User: What surface of the target, a RimJ/RimL family N-acetyltransferase from Burkholderiales, is this nanobody to cover?

Target: MQADLHTPRLRLRPPRTSDAAAAYDGWARDTHVLRYLGLRPHADAHQTRVQLGWEESRWHKRSAWTWLLLTDEPASPARSIGLVSLTPQRLDGPAHHLRLGYLLARDRWGQGLMSEALAAVLEQAWRLHPGLWRIDAVCDVDNLASARLLERQGFEREGLMRRHSLHPNISDQPRDVWLYAAVRPTPG

Starting nanobody: QLQLVESGGGLVQPGGSLRLSCEASGFTRDLGMIAWYRQAPGKQRELVAFIFGKTDTYYADSVKGRFTISRDNAKNTVYLQMNSLRPEDTAIYYCAKPRQNDFFFYFSYWGKGTPVTVSS

Predicted structure:
């Protein structure tokens, strides 16, 4: 996986524990950002620091790849606005199948920023990992924005997984999710 | 298959101590992240503490300074040392582990829980 990525409006890089304050203030405490995720809001920036440290260590271990999304605007300081992750679905060995996860700060929704980030992440994943055949994602059936985003990125809906995911910011009962996948095209 | 088994719960007086253990069996690599949660009657589960690596720990404010999480990789076991216990610490305590490579702390592995009661 390529660690540093640049898009017209964004820089993507591995998280560092020094990002914790900005991530906590920007999204890790925000219940609206976390509404359809299996994560309760972080109580403080120290909790965010431990999470980011774990994600940083997974780059070193090559066990998962999480990019922090930073604004990259010439006249403004960089701001942490979200994450994109690719996680192997096998416990051991090289992965042919990765799970996509992402989140974006609420004040940055509706601007095409996650589409821009995903396009960069997916492009390098396909290009640099010829053994990668499948990237999938799950999204809550009520998360229409995520479903449209995945479809714009070329993911196809493969099915409904009933009572599959815990989304504690909505309910204490398991939630139905859509399974979306992008599969490497076989040469013709 | 991975299983998580808690032990060490019981009845204790206020101000007392307990040491909980979470033993992981069927695990083929390092433990990664292990968390302790608790659930009091009528309440939602709440995060108590978690550990990854040797020194990377987190504690909820309600337990900070009283509880210590630690690990023994040779035994595939994570401990929660609970000191200065209070009646509000009364709960069923669960250990939990994310699926390897889950980002969002989708804790897919849970123990059955060990009850802790703090009362006179």

Reply: The site spans a helical stretch from His46 to Lys61, strand residues including Leu83, Ser85 and Gly101 to Leu103, and loop residues such as Leu37, Leu39 and Leu91. The starting nanobody, our first baseline, has no reliable pose on the target. All structures and binding changes here are computed predictions, not measurements.

User: In the first trial, what happens to binding when the nanobody carries M33D in CDR1 and F104L in CDR3?

Reply: Neither old residue has assignable contacts. Binding probably improves, and this variant becomes the baseline. Binder Asp33 hydrogen-bonds to target Trp54 and forms a salt bridge with target Lys61, while binder Leu104 rests against target Leu39 and Gln51. Either the charge pairing or the leucine's fit could be settling the pose.

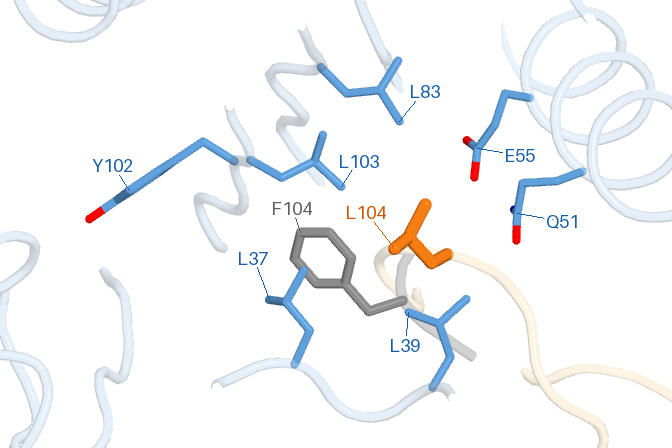
F104L, old side chain gray and new orange, with target residues including Leu39, Gln51 and Leu83 in blue. Dashes in these pictures mark polar contacts in a single prediction; the text counts only contacts that most of the models share.

User: Is the D33T, Y58S variant a stronger binder than the baseline?

Reply: Binder Asp33 holds target Trp54 and Lys61, and CDR2's Tyr58 lies against target His46 and Val50. The prediction is no, weaker. The threonine only grazes target Trp54, and the serine hardly reaches target His46. Losing the salt bridge, the aromatic packing or both may be responsible.

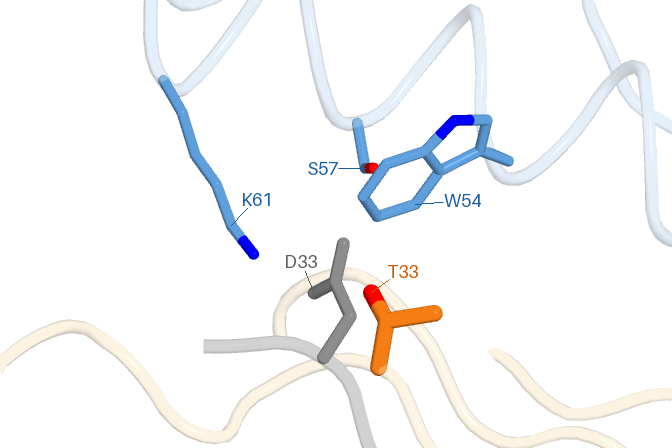
D33T beside target Trp54, Ser57 and Lys61.

User: Characterise the effect of N101V and D102G in CDR3.

Reply: Binder Asn101 skims target Arg58 and Thr87 to Gln89, and binder Asp102 has a backbone hydrogen bond with target Arg58. The predicted effect is unfavourable: binding suffers. The variant cannot be placed reliably, so there are no contacts to explain why.

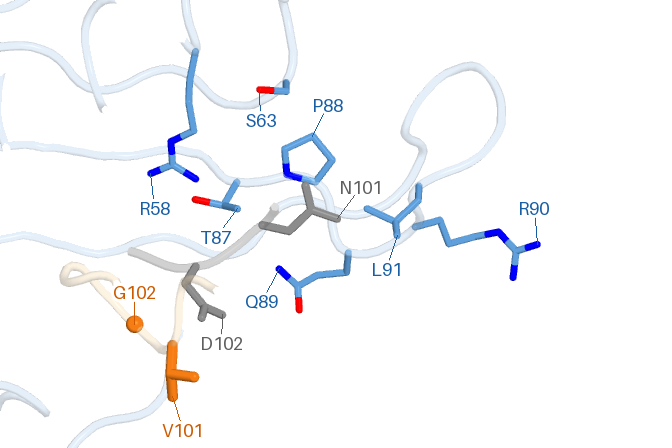
N101V and D102G laid onto the earlier design's pose, near target Arg58, Thr87 and Gln89.

User: Do F52L and F103P impair binding?

Reply: CDR2's Phe52 sits on target Gly53 and Trp54, and CDR3's Phe103 nestles among target Leu37, Leu83, Ser85 and Gly101 to Leu103. Yes, modelled binding is impaired. The pose shifts, although the leucine keeps the same partners. The proline makes a backbone hydrogen bond to target Ser85 and meets target Arg99 to Gly101. Its CDR3 neighbours gain contacts too, but these may not repay the loss of a large ring among the target's leucines.

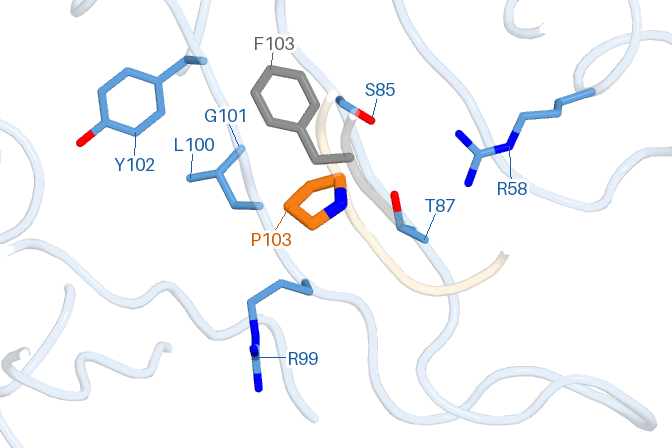
F103P with target Ser85, Arg99, Leu100 and Gly101.

User: What happens with P98L alone?

Reply: Pro98 in CDR3 leans on target Trp54. Binding probably deteriorates. Leucine touches the same tryptophan, so the contacts do not explain the result. Proline restricts its own backbone, which may help shape the loop.

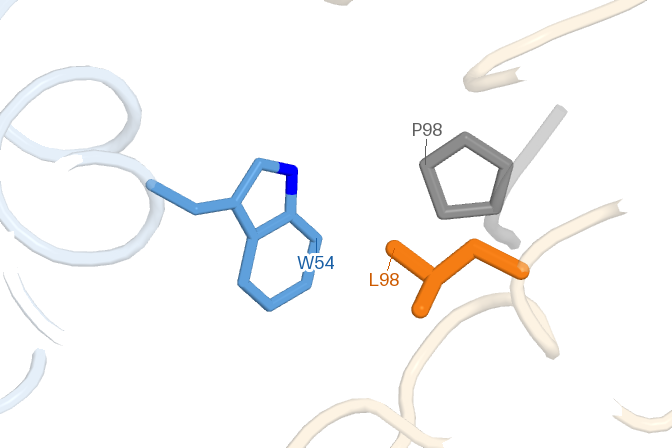
P98L next to target Trp54.

User: Does D33W with F105M make a stronger binder?

Reply: Binder Asp33 bonds to target Trp54 and Lys61, while CDR3's Phe105 covers target Val50, Gln51 and Trp54. No, it is predicted to be weaker. The new tryptophan packs against target Trp54 without either polar bond. Methionine keeps the old partners and adds a backbone hydrogen bond to target Gln51, but the pose moves and binder Phe52 leaves target Gly53. The missing carboxylate is again a plausible cause.

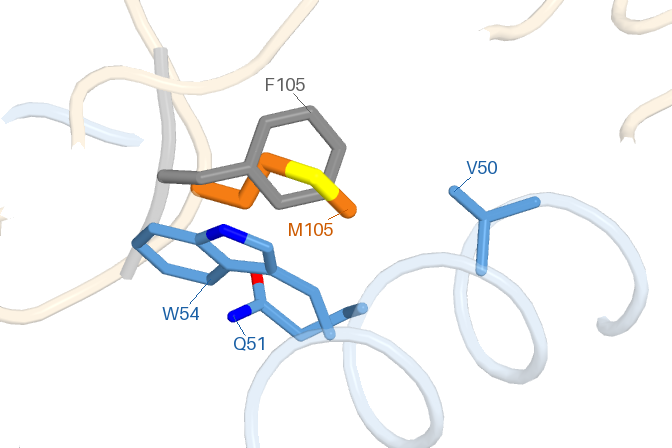
F105M with target Val50, Gln51 and Trp54.

User: How would you characterise D102G by itself?

Reply: Binder Asp102 has its backbone hydrogen bond with target Arg58. The computed effect is favourable: binding improves, and the replacement joins the baseline. Glycine only brushes target Arg58 and Thr87, but binder Leu104 now reaches target Leu83, and binder Tyr106 meets target Gly38. Glycine's small size and backbone freedom may let the loop settle better. This also points to N101V as the liability in the earlier pair.

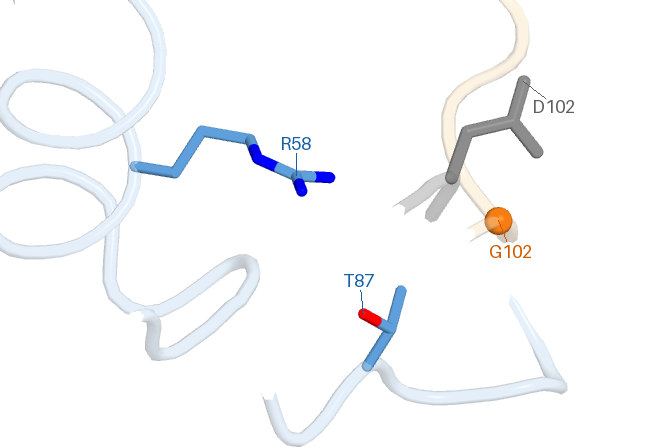
D102G near target Arg58 and Thr87.

User: Do Q100L and L104Y in CDR3 impair binding?

Reply: Binder Gln100 has a backbone hydrogen bond with target Arg58, and binder Leu104 touches target Leu39, Gln51 and Leu83. Yes, binding is expected to be impaired. Binder Leu100 trades that bond for packing on target Leu91. The tyrosine additionally reaches target Trp27, Leu34 and Leu103, and binder Arg29 bonds to target Gly93's backbone, but binder Tyr106 leaves target Gly38. More contact need not mean better fit: the lost bond, or a bulky ring with a polar tip in a greasy pocket, may outweigh it.

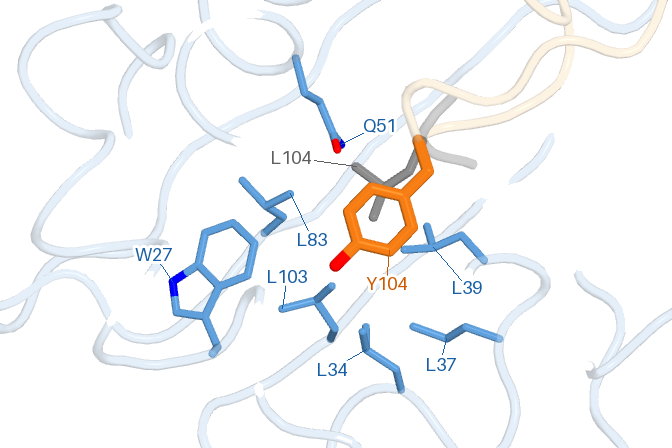
L104Y among target Trp27, Leu34, Leu39, Gln51, Leu83 and Leu103.

User: What happens when the binder carries G53D and N101I?

Reply: The binder's Gly53, in CDR2, lightly touches target Ser57 and Lys61, and its Asn101 now has a backbone hydrogen bond with target Gln89. Binding probably deteriorates sharply. No dependable pose remains, so crowding by the aspartate or disruption of that bond can only be conjecture.

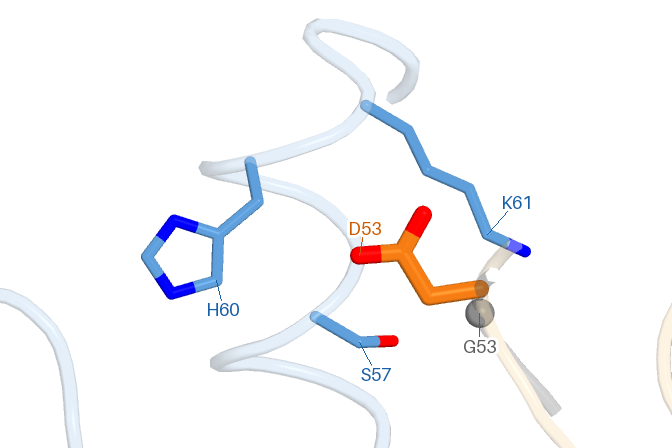
G53D near target Ser57, His60 and Lys61.

User: Is the F52I, N101L variant stronger than the baseline?

Reply: Binder Phe52 spans target Gly53, Trp54 and Ser57, and binder Asn101 bonds to target Gln89. No, it is predicted to be far weaker. Isoleucine retains only target Trp54, while leucine lies along target Gln89 to Leu91 without the hydrogen bond. A flat ring may cover the helix at its glycine better than a branched chain does, and nonpolar contact may be a poor substitute for the bond.

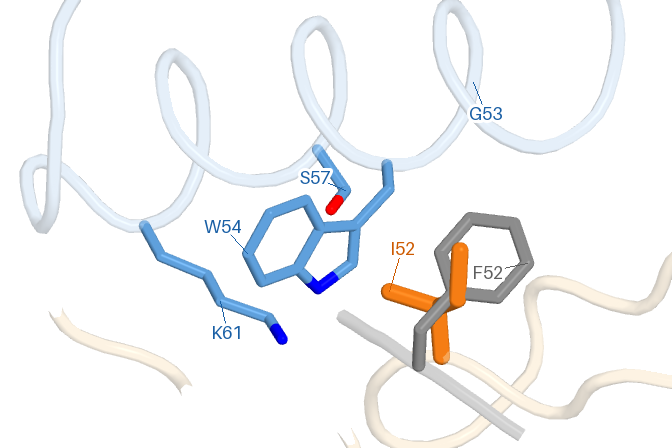
F52I with target Gly53, Trp54, Ser57 and Lys61.

User: Characterise the effect of Q100E with F105L.

Reply: Binder Gln100 has its backbone bond with target Arg58, and binder Phe105 rests on target Val50, Gln51 and Trp54. The effect is favourable: predicted binding improves, and both replacements enter the baseline. Glutamate keeps the bond. Leucine gives up target Val50, stays on Trp54 and gains a backbone hydrogen bond to Gln51. Binder Leu104 swaps target Leu83 for Leu103, and binder Tyr106 loses target Gly38. Negative charge near the arginine could help, though no salt bridge appears, as could a smaller side chain against the helix.

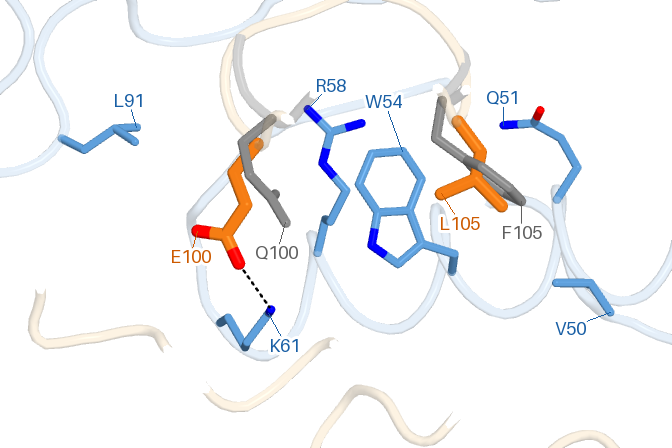
F105L and Q100E with target Val50, Gln51, Trp54 and Arg58.

User: Do D33K and F103I impair binding?

Reply: Binder Asp33 still bonds to target Trp54 and Lys61, and binder Phe103 contacts target Leu37, Ser85 and Gly101 to Leu103. Yes, modelled binding is severely impaired. No trustworthy pose emerges. The new lysine might repel target Lys61, and isoleucine might fill the ring's space poorly.

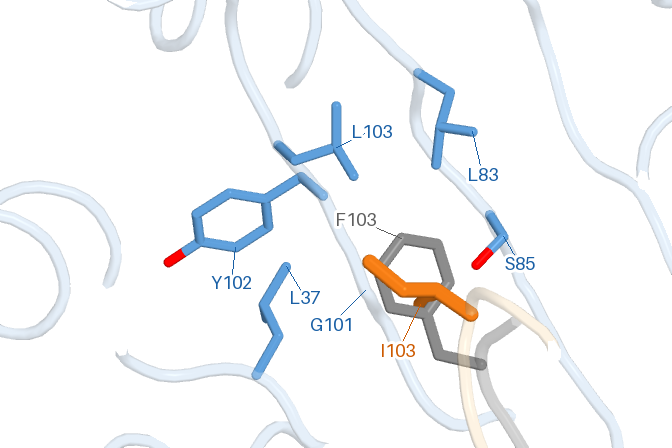
F103I with target Leu37, Ser85, Tyr102 and Leu103.

User: What happens to binding with D33S and L104K?

Reply: Binder Asp33 has the same partners, and binder Leu104 sits against target Leu39, Gln51 and Leu103. Binding probably deteriorates greatly. Again the nanobody cannot be placed with confidence. Serine cannot form a salt bridge, and burying lysine's charge among leucines is likely costly, but the trial cannot separate these effects.

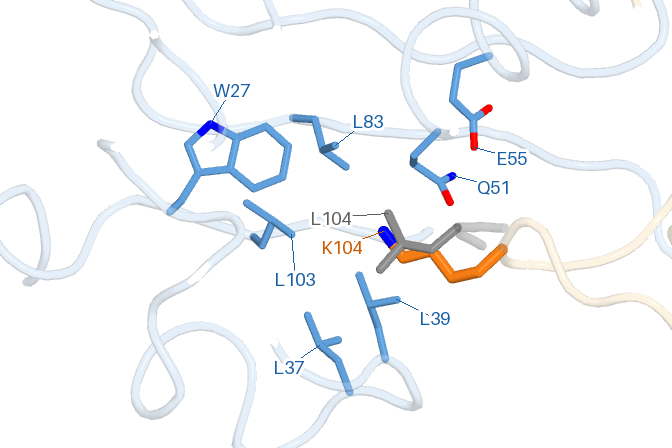
L104K with target Leu39, Gln51, Glu55 and Leu103.

User: Is the F52G, F103L variant a stronger binder?

Reply: Binder Phe52 lies on target Gly53 and Trp54, and binder Phe103 on the target's strands and Leu37. No, it is computed to be much weaker. Glycine makes no lasting contact, and leucine touches target Leu83, Ser85, Gly101 and Tyr102 but misses Leu37 and Leu103. Binder Tyr58 gains target Arg49, yet binder Pro98 leaves target Trp54 and binder Asn101 loses its bond to target Gln89. Removing both rings seems to loosen the wider interface.

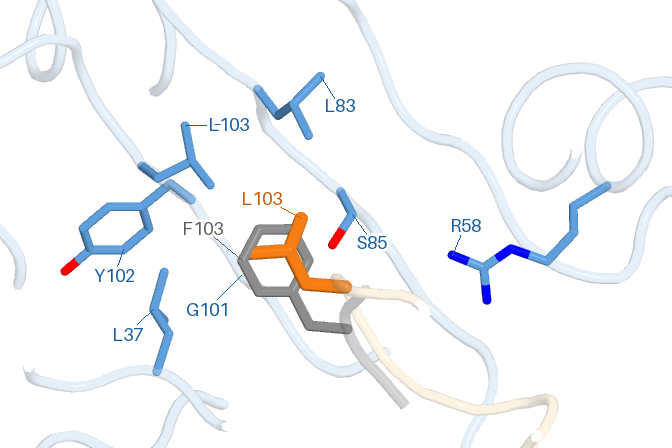
F103L with target Leu37, Leu83, Ser85, Gly101 and Tyr102.

User: How would you characterise R99Y with G102W?

Reply: In CDR3, binder Arg99 just grazes target Trp54, and binder Gly102 now has a backbone hydrogen bond with target Arg58. The expected effect is unfavourable: binding suffers. Both new residues keep those contacts, but binder Leu104 loses target Leu103. The contacts explain little, though replacing glycine may restrict how the loop settles.

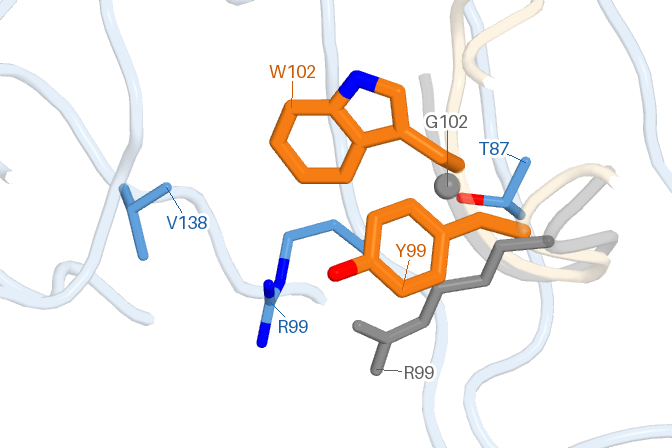
G102W and R99Y with target Thr87, Arg99 and Val138.

User: Which design is best overall?

Reply: The one carrying M33D, Q100E, D102G, F104L and F105L. It has a confidently modelled interface and is predicted to bind far better than the start.

Final nanobody: QLQLVESGGGLVQPGGSLRLSCEASGFTRDLGDIAWYRQAPGKQRELVAFIFGKTDTYYADSVKGRFTISRDNAKNTVYLQMNSLRPEDTAIYYCAKPRENGFLLYFSYWGKGTPVTVSS

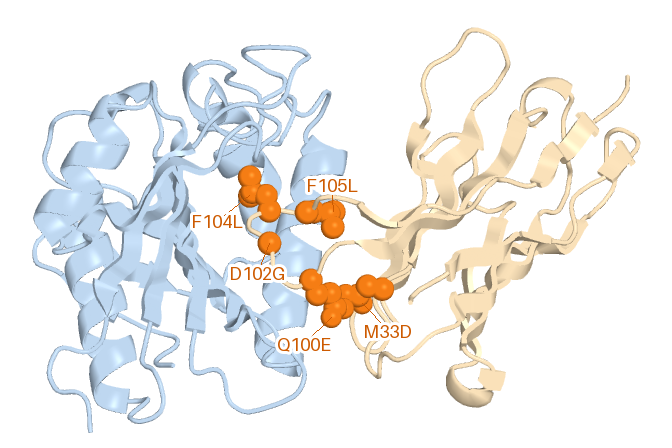
The whole final complex, target pale blue and binder pale orange, with side chains that differ from the start as orange spheres.

User: What does this target want from a binder?

Reply: The predictions favour surrounding target Trp54 with nonpolar side chains, here binder Phe50, Phe52, Pro98 and Leu105, with binder Tyr58 on nearby target Val50. They also favour an aspartate at binder position 33, bonding to both target Trp54 and Lys61.

In CDR3, they favour phenylalanine at 103 against the target's strands, leucine at 104 among the target's leucines, and glycine at 102. Binder Glu100, Asn101, Gly102 and Leu105 supply backbone hydrogen bonds with target Arg58, Gln89 and Gln51.

They disfavour variants that remove the binder's acid at 33, the rings at 52, 58 or 103, or the proline at 98, and those that put a hydrophobic side chain at 101, tryptophan at 102, or tyrosine or lysine at 104. Only P98L and D102G are tested alone, so the other preferences are inferences from paired replacements.